# Interface review of a minibinder against a bacterial DUF3224 domain-containing protein

Target sequence: MQRIIGEFTVELTPQQDEKAMGRMLLSKAYSGDLSGNSFGQMLSVRTDEPGSAGYVAMETVTGSLAGKNGTFSLQHSGIMSRGEQQLTIVVVPDSATGELTGLYGNMQIQNVDGKHFYDFEYAFAK

Starting binder sequence: DSEKEIKEILEKLFKNMPNAPPEQRFIIIDFVERNPDFARKMVEEAKKSPERKKILKNLLEDAKDYEFAKKMMKGLR

A model of the two together, with the target as the first chain:
Amino acid sequence: MQRIIGEFTVELTPQQDEKAMGRMLLSKAYSGDLSGNSFGQMLSVRTDEPGSAGYVAMETVTGSLAGKNGTFSLQHSGIMSRGEQQLTIVVVPDSATGELTGLYGNMQIQNVDGKHFYDFEYAFAK
Amino acid sequence: DSEKEIKEILEKLFKNMPNAPPEQRFIIIDFVERNPDFARKMVEEAKKSPERKKILKNLLEDAKDYEFAKKMMKGLR
Repeated sequence: MQRIIGEFTVELTPQQDEKAMGRMLLSKAYSGDLSGNSFGQMLSVRTDEPGSAGYVAMETVTGSLAGKNGTFSLQHSGIMSRGEQQLTIVVVPDSATGELTGLYGNMQIQNVDGKHFYDFEYAFAK
Repeated sequence: DSEKEIKEILEKLFKNMPNAPPEQRFIIIDFVERNPDFARKMVEEAKKSPERKKILKNLLEDAKDYEFAKKMMKGLR
């Protein structure tokens, strides 16, 4: 597995829904050895308990990974429980196109001083 | 929720905020906007240390154009 670290920016745009469930459009710009743009959506469930919620997101990245061009999709699954947090982000199996065909992996993200960083661990299936 | 439970939740939020992804930061901001009493308690807890003030100021930067966030920022002075 290869591992790269870089920066991204994100814009979340709320959408209308019937209840407390949130739906948002997401748009990201990735920089570094993973570079490009993504578009996707996020669904979330609010609770009345401080620090508790759940969310999922799907995004498709168009760009370059370590010099290889193509697209791929990421699935996010996030849980917050009374201030504790967990997040899993994985490459959707067989979602990659172009030079990225066979891509699989997982991503971690951090927010430091208003900047967002990715840590992407990946490989290519044969 | 009891005062003790709210304080414990705030401690976890401040502990985990520096590593929170943008989606979770937005969820926290949304809750704070909808719950003024919790927002006030969050400011009170933040003022107990310079580190927590920095963490809360950093979170509120994501909502800097919103009136609730401007009010909370004033409370941190």

The site on this DUF3224 domain-containing protein is a face of β-strands bordered by loops. Helix 2 of the 77-residue binder lies across target Met24, Met42, Tyr55 and Met80, with the charged Lys28 and Arg46 also in reach. Helix 1 meets the target loops around Pro50 and Gly83, and the binder loop joining these helices approaches target Leu87 and Ile109.

The structures here are predictions, and every binding outcome is inferred from them rather than measured. Each mutant is built on, and compared with, the best design so far, called the template.

## K12F/A20L/I55R

K12F/A20L/I55R is predicted to diminish binding sharply. In the starting design, binder Lys12 in helix 1 forms a salt bridge with target Glu84, which phenylalanine cannot do. Binder Ala20, in the loop, only grazes target Gln85 and Asn111, and Ile55 in helix 4 makes no lasting contact. The mutant cannot be placed reliably on the target, and no single mutation can be blamed.

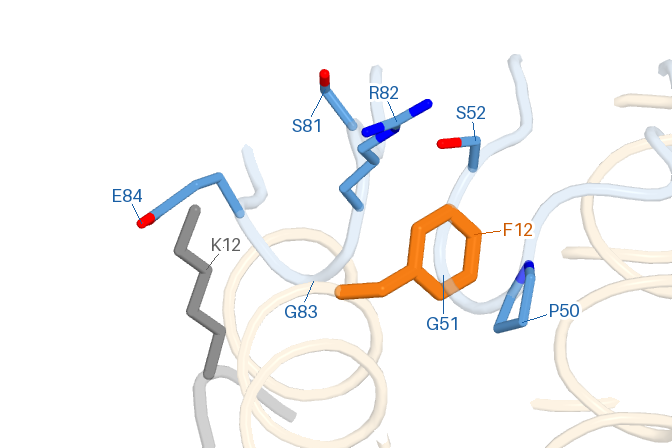
K12F laid onto the template's pose near target Pro50, Gly83 and Glu84, with the old side chain gray, the new one orange and target residues blue. In every panel, a dashed line is a polar contact in that particular model; the discussion ignores those that don't recur across predictions.

## E5Q/F26W

With E5Q/F26W, predicted binding is essentially unchanged. In helix 2, the larger Trp26 keeps phenylalanine's contact with target Met24 and extends to Leu12. Gln5 in helix 1 gives up a faint contact with target Arg82, and binder Arg25 leaves target Asn111. Neither mutation is kept.

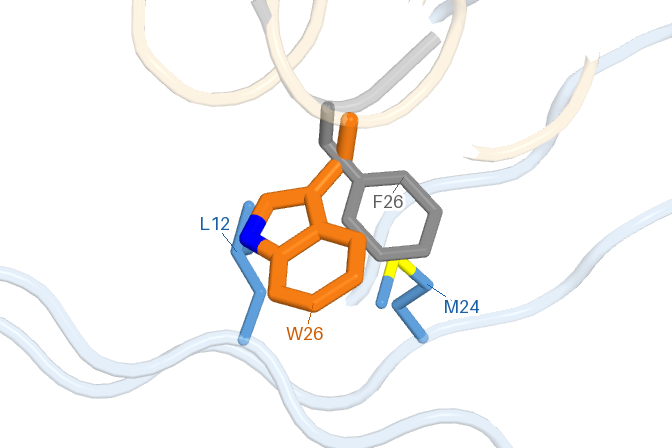
F26W beside target Leu12 and Met24.

## P21V/R34M/F38K

The modelled interface deteriorates severely with P21V/R34M/F38K. In the template, the binder's loop residue Pro21 rests against target Leu87 and Ile109, Arg34 in helix 2 lies beside target Arg46, and Phe38 in helix 3 covers target Pro50. Lysine may be a poor partner for that nonpolar ring, but the mutant has no dependable bound structure in which to check this.

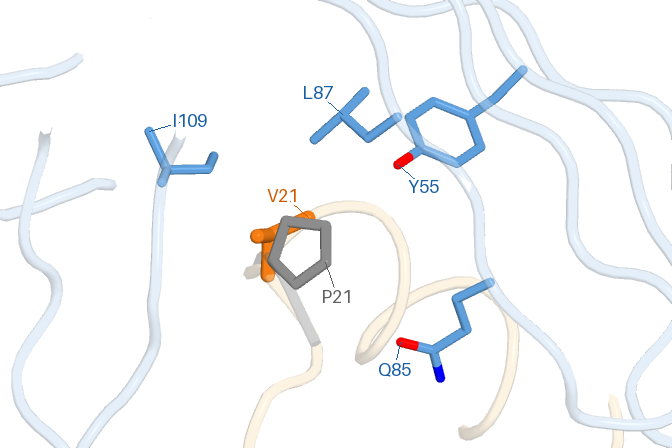
P21V among target Tyr55, Gln85, Leu87 and Ile109.

## R25L/F38V

R25L/F38V is predicted to diminish binding. Binder Val38 no longer reaches target Pro50, and Leu25 in helix 2 only brushes target Asn111 and His116, where arginine lay against Asn111. Both side chains are shorter, and the lost coverage may outweigh gains such as a hydrogen bond from the binder's Ala20 backbone to target Asn111.

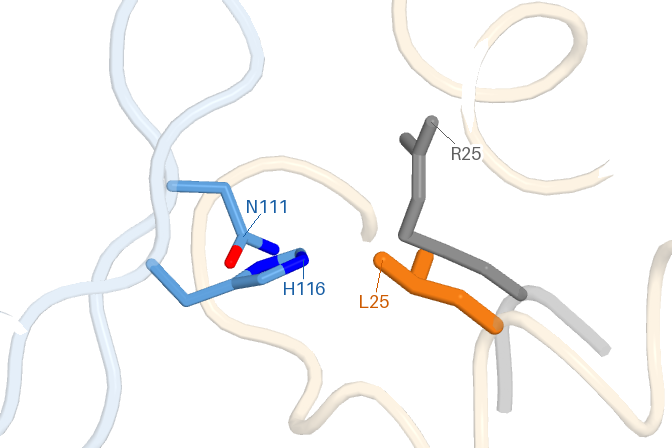
R25L near target Asn111 and His116.

## I9R/E23L

Under I9R/E23L, the modelled interface deteriorates. Leu23 in helix 2 stays against target Met42 and Tyr55 and adds Leu12, but forfeits glutamate's salt bridge with Lys28. In helix 1, Ile9 lay against target Pro50 and Arg82; Arg9 pairs with target Glu49 but brings a like charge close to Arg82. Binder Lys12 also loses its bridge to target Glu84. Either mutation could account for the decline.

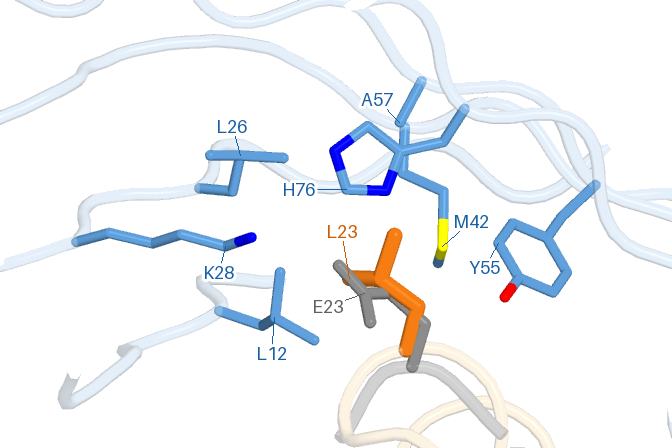
E23L surrounded by target Leu12, Lys28, Met42 and Tyr55.

## D1S/N16K/I27V

Predicted binding diminishes steeply for D1S/N16K/I27V. The binder's terminal Asp1 has no stable contact in the template, but Asn16 in helix 1 hydrogen-bonds to the backbone of target Gly83, and Ile27 in helix 2 sits among target Met42, Ala53, Tyr55 and Met80. Lysine might break that bond and valine might underfill the patch, though the mutant's placement is too uncertain to tell.

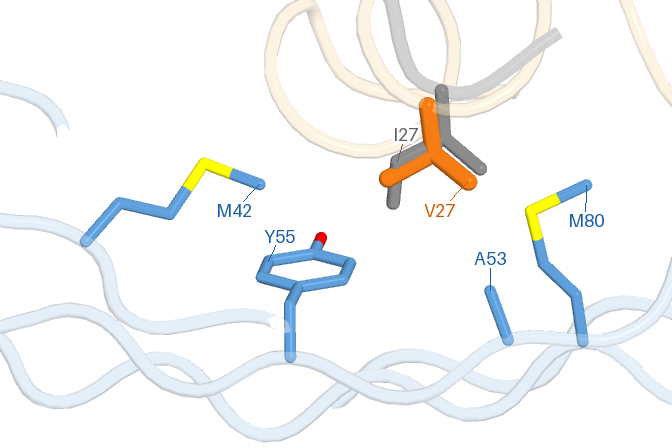
I27V with target Met42, Ala53, Tyr55 and Met80.

## P21S

P21S is predicted to boost binding greatly. Binder Pro21, just before helix 2, offered only nonpolar contact with target Leu87 and Ile109. Serine stays against Ile109 and hydrogen-bonds to target Tyr55, while the backbones of binder Pro18 and target Asn111 also become bonded.

A small hydroxyl side chain plausibly suits the tyrosine's polar tip, and removing the proline ring may let the loop settle against the strand. The gain comes despite binder Gln24 losing its contacts with target Gln85 and Gln86. This mutant becomes the template.

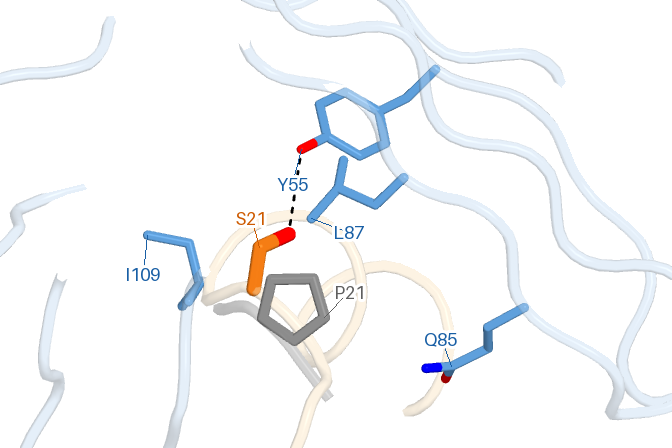
P21S beside target Tyr55, Gln85, Leu87 and Ile109.

## E23R

E23R makes the modelled interface deteriorate badly. Binder Arg23 still touches target Met42 and Tyr55, adds Met24 and hydrogen-bonds to Ser44, but the salt bridge with Lys28 is gone. Binder Ile27 also loses contact with target Met42 and Tyr55. Taken with the earlier leucine mutant, this suggests that position 23 needs its negative charge more than extra contact.

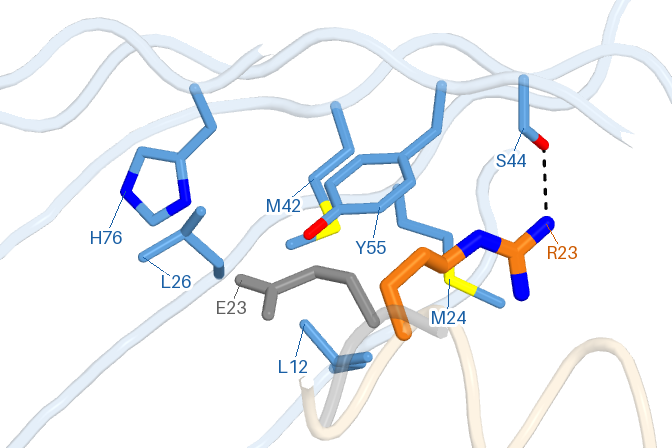
E23R among target Met24, Met42, Ser44 and Tyr55.

## R25E/F26W

R25E/F26W leaves predicted binding about level. Where binder Arg25 simply lay against target Asn111, Glu25 hydrogen-bonds to both Asn111 and His116. Binder Trp26 trades target Met24 for Leu12. The new bonds bring no net benefit in this pairing, so the template still carries P21S alone.

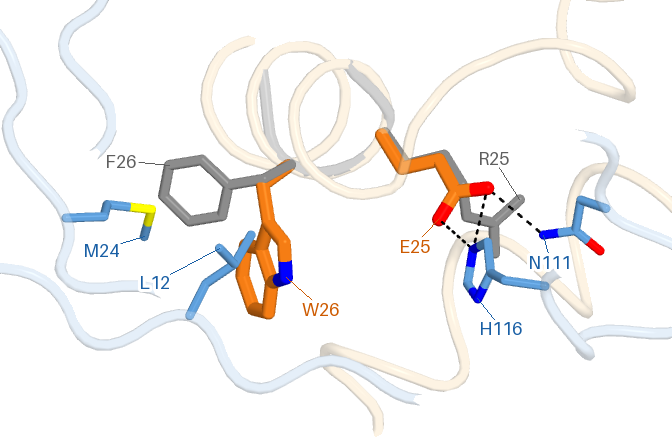
R25E and F26W with target Leu12, Met24, Asn111 and His116.

## Q24D

Q24D is predicted to diminish binding strongly. Gln24 in helix 2 lies against target Tyr55 and Met80; the shorter aspartate keeps Met80 but exchanges Tyr55 for Gln85. The neighbouring bridge between binder Glu23 and target Lys28 disappears too. A likely cost is shielding a carboxylate from water with no positive partner.

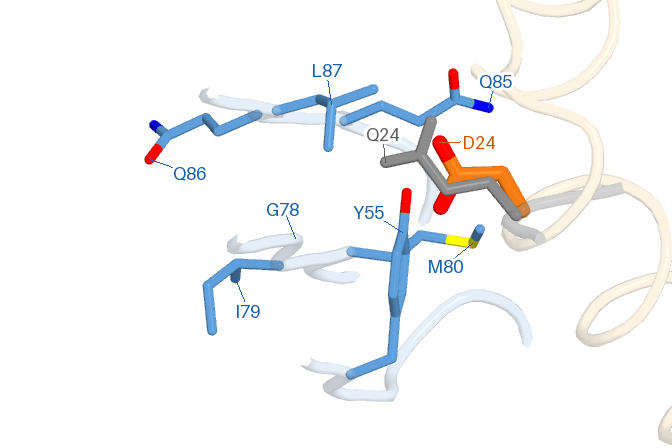
Q24D near target Tyr55, Met80 and Gln85.

## D1Y/E23K/N58Q

With D1Y/E23K/N58Q, the modelled interface deteriorates drastically. In the template, binder Asp1 is near the like-charged target Glu49, and Asn58 in helix 4 touches target Asp113 and Gly114. No trustworthy complex emerges for the mutant. Binder Lys23 is the natural suspect, since it reverses the charge facing target Lys28 as arginine did, but the other mutations may contribute.

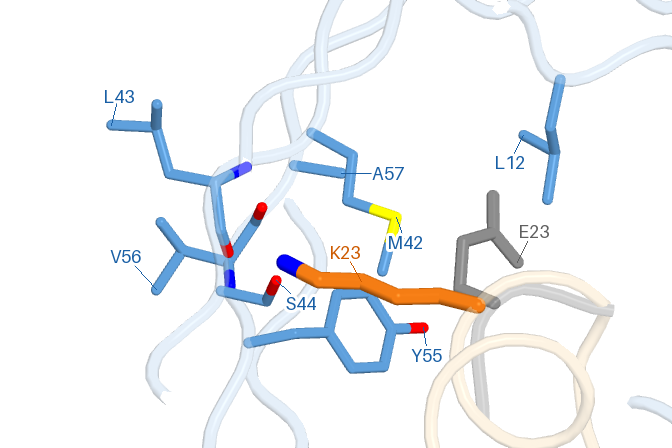
E23K laid onto the template's pose near target Leu12, Met42, Ser44 and Tyr55.

## I9K

On its own, I9K is predicted to diminish binding by a wide margin. Binder Lys9 keeps target Pro50 and gains a salt bridge with Glu49, but loses isoleucine's contact with Arg82. The bridge from binder Lys12 to target Glu84 breaks, as in the Arg9 mutant. This spot between target loops appears to suit a nonpolar side chain better than a positive one.

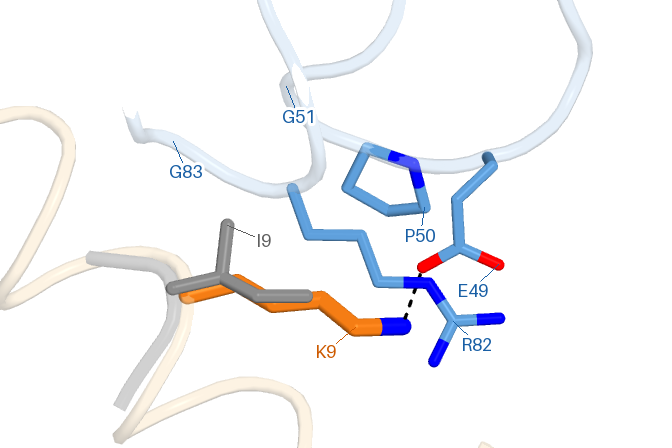
I9K beside target Glu49, Pro50 and Arg82.

## K12N/A20S/Q24M

The modelled interface improves with K12N/A20S/Q24M. Binder Met24 retains target Tyr55 and Met80 and extends to Gly78 and Ile79, as a flexible, nonpolar chain can. Binder Ser20 turns alanine's glancing contacts into hydrogen bonds, with target Gln85 through its side chain and Asn111 through its backbone.

Binder Asn12 gives up the salt bridge with target Glu84 but bonds to the backbone of Arg82, while binder Lys15 takes over the bridge. The credit cannot be divided among the mutations, and all three join P21S in the template.

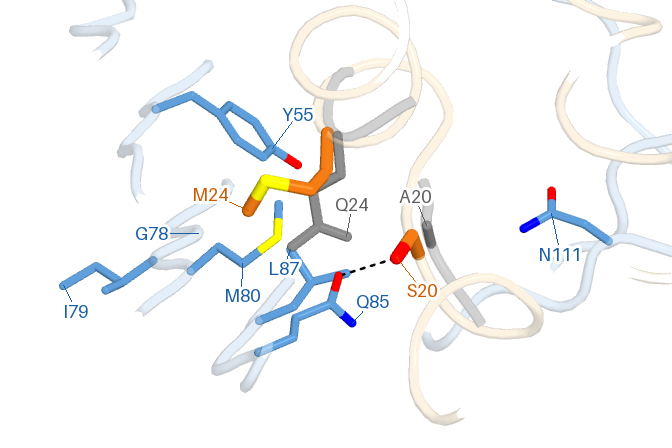
Q24M and A20S with target Tyr55, Gly78, Ile79, Met80, Gln85 and Asn111.

## D62M

D62M has little effect on predicted binding. Asp62 in helix 4 only skims target His116, and methionine finds no persistent partner. The position seems peripheral, and the mutation is not retained.

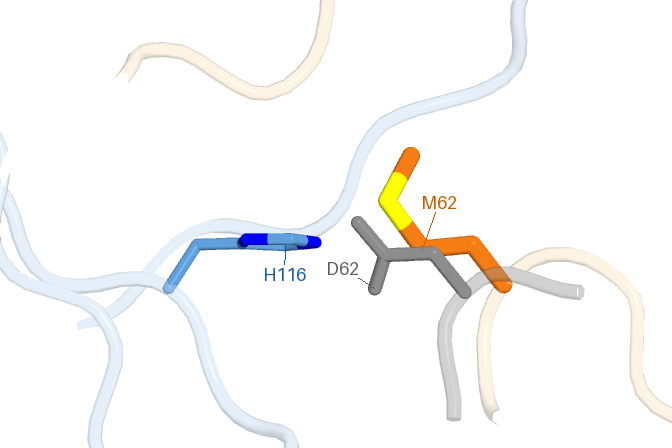
D62M near target His116.

## M24D

The modelled interface deteriorates sharply under M24D. Binder Asp24 touches target Tyr55, Met80 and Gln85 but falls short of Gly78 and Ile79, and the backbones of binder Met17 and Pro18 lose their bonds to target Asn111. Aspartate now fares poorly against both glutamine and methionine, which points to a mismatch between a short, charged side chain and this largely nonpolar patch.

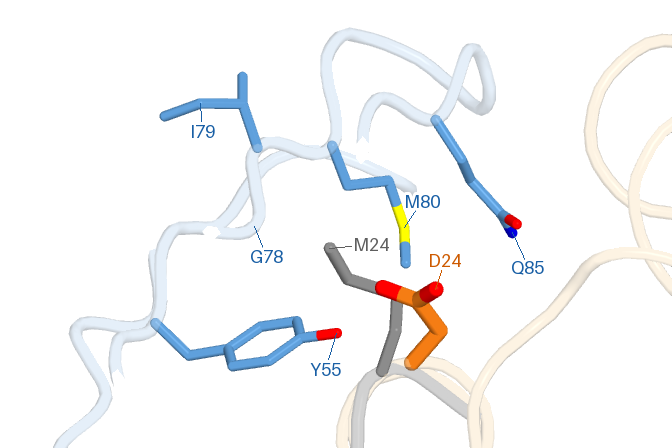
M24D among target Tyr55, Gly78, Ile79, Met80 and Gln85.

## S21L/M24I/F31I

S21L/M24I/F31I is predicted to diminish binding severely. Binder Leu21 spreads over target Tyr55, Leu87, Ile89 and Ile109 but cannot make serine's hydrogen bond. The branched Ile24 keeps only target Tyr55 from methionine's contacts, while Ile31 in helix 2 touches target Pro50 as phenylalanine did. The effects are not separable, but they suggest that hydrophobicity alone replaces neither a hydrogen bond nor reach.

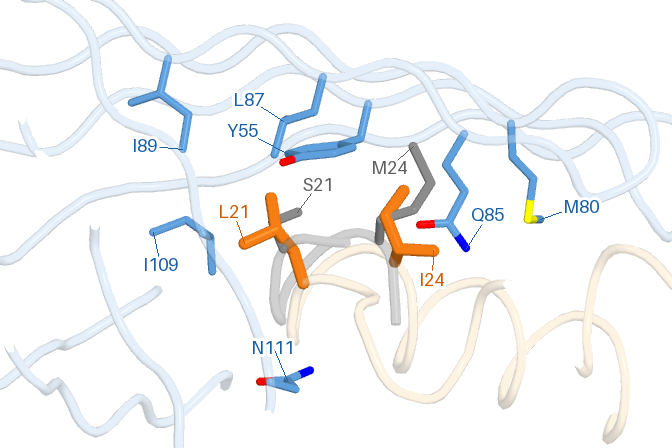
M24I and S21L with target Tyr55, Met80, Leu87, Ile89 and Ile109.

## D1S/R34D

D1S/R34D is predicted to boost binding. Binder Arg34 held a positive charge near target Arg46, and Asp34 forms a salt bridge there instead. Binder Asp30 adds a backbone hydrogen bond to the same arginine, and Phe31 comes to rest against it. Binder Ser1 hydrogen-bonds to target Glu49, where Asp1 had no consistent contact. Better charge matching is a plausible cause, though neither mutation is tested alone. Both are kept.

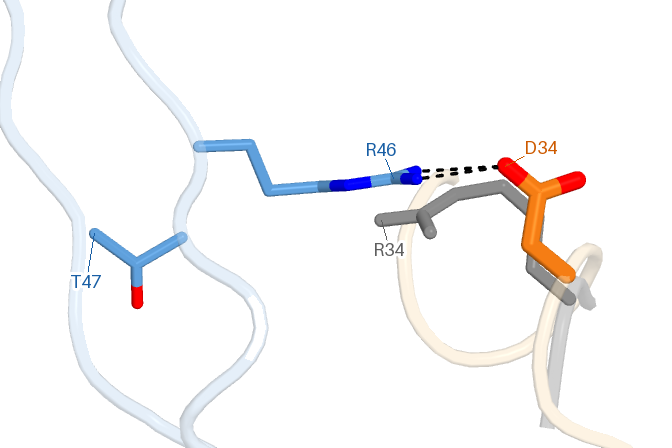
R34D beside target Arg46 and Thr47.

## D1S/K12N/A20S/P21S/Q24M/R34D

The best design overall carries these six mutations. Its interface is modelled with confidence, and its predicted binding is far better than that of the starting design.

Final binder sequence: SSEKEIKEILENLFKNMPNSSPEMRFIIIDFVEDNPDFARKMVEEAKKSPERKKILKNLLEDAKDYEFAKKMMKGLR

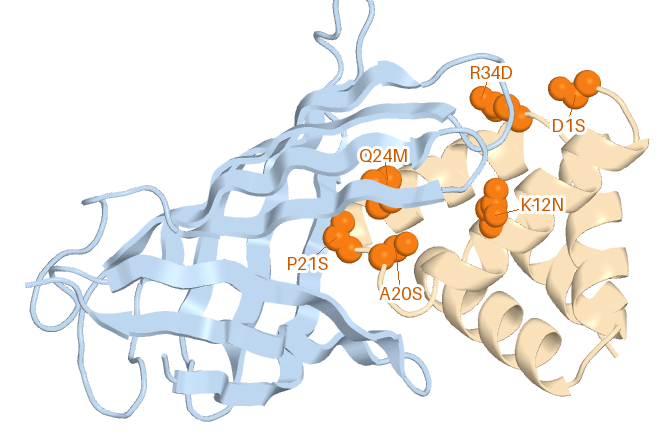
The whole final complex, with the target pale blue, the binder pale orange and the side chains that differ from the start as orange spheres.

## What this target wants from a binder

The predictions favor an interface carried by helix 2 and the loop before it. Single mutations give the clearest evidence: a small hydrogen-bonding serine at binder position 21 for target Tyr55, glutamate at 23 for target Lys28, and a long, uncharged side chain at 24, such as methionine, for the patch around target Tyr55 and Met80. In helix 1, they favor nonpolar isoleucine at 9 against target Pro50 and Arg82.

Combined mutations lend weaker support to an acid at binder position 34 facing target Arg46, and to neutral hydrogen-bonding residues at 1, 12 and 20. They are also consistent with keeping binder Asn16, Ile27 and Phe38. Binder positions 5, 26 and 62 appear tolerant of the substitutions tried.

The predictions disfavor positive charge at binder positions 9 and 23, aspartate at 24 and, less certainly, branched nonpolar residues at 21. An added salt bridge or hydrogen bond does not by itself improve the modelled interface, so each is best weighed against the contacts it displaces.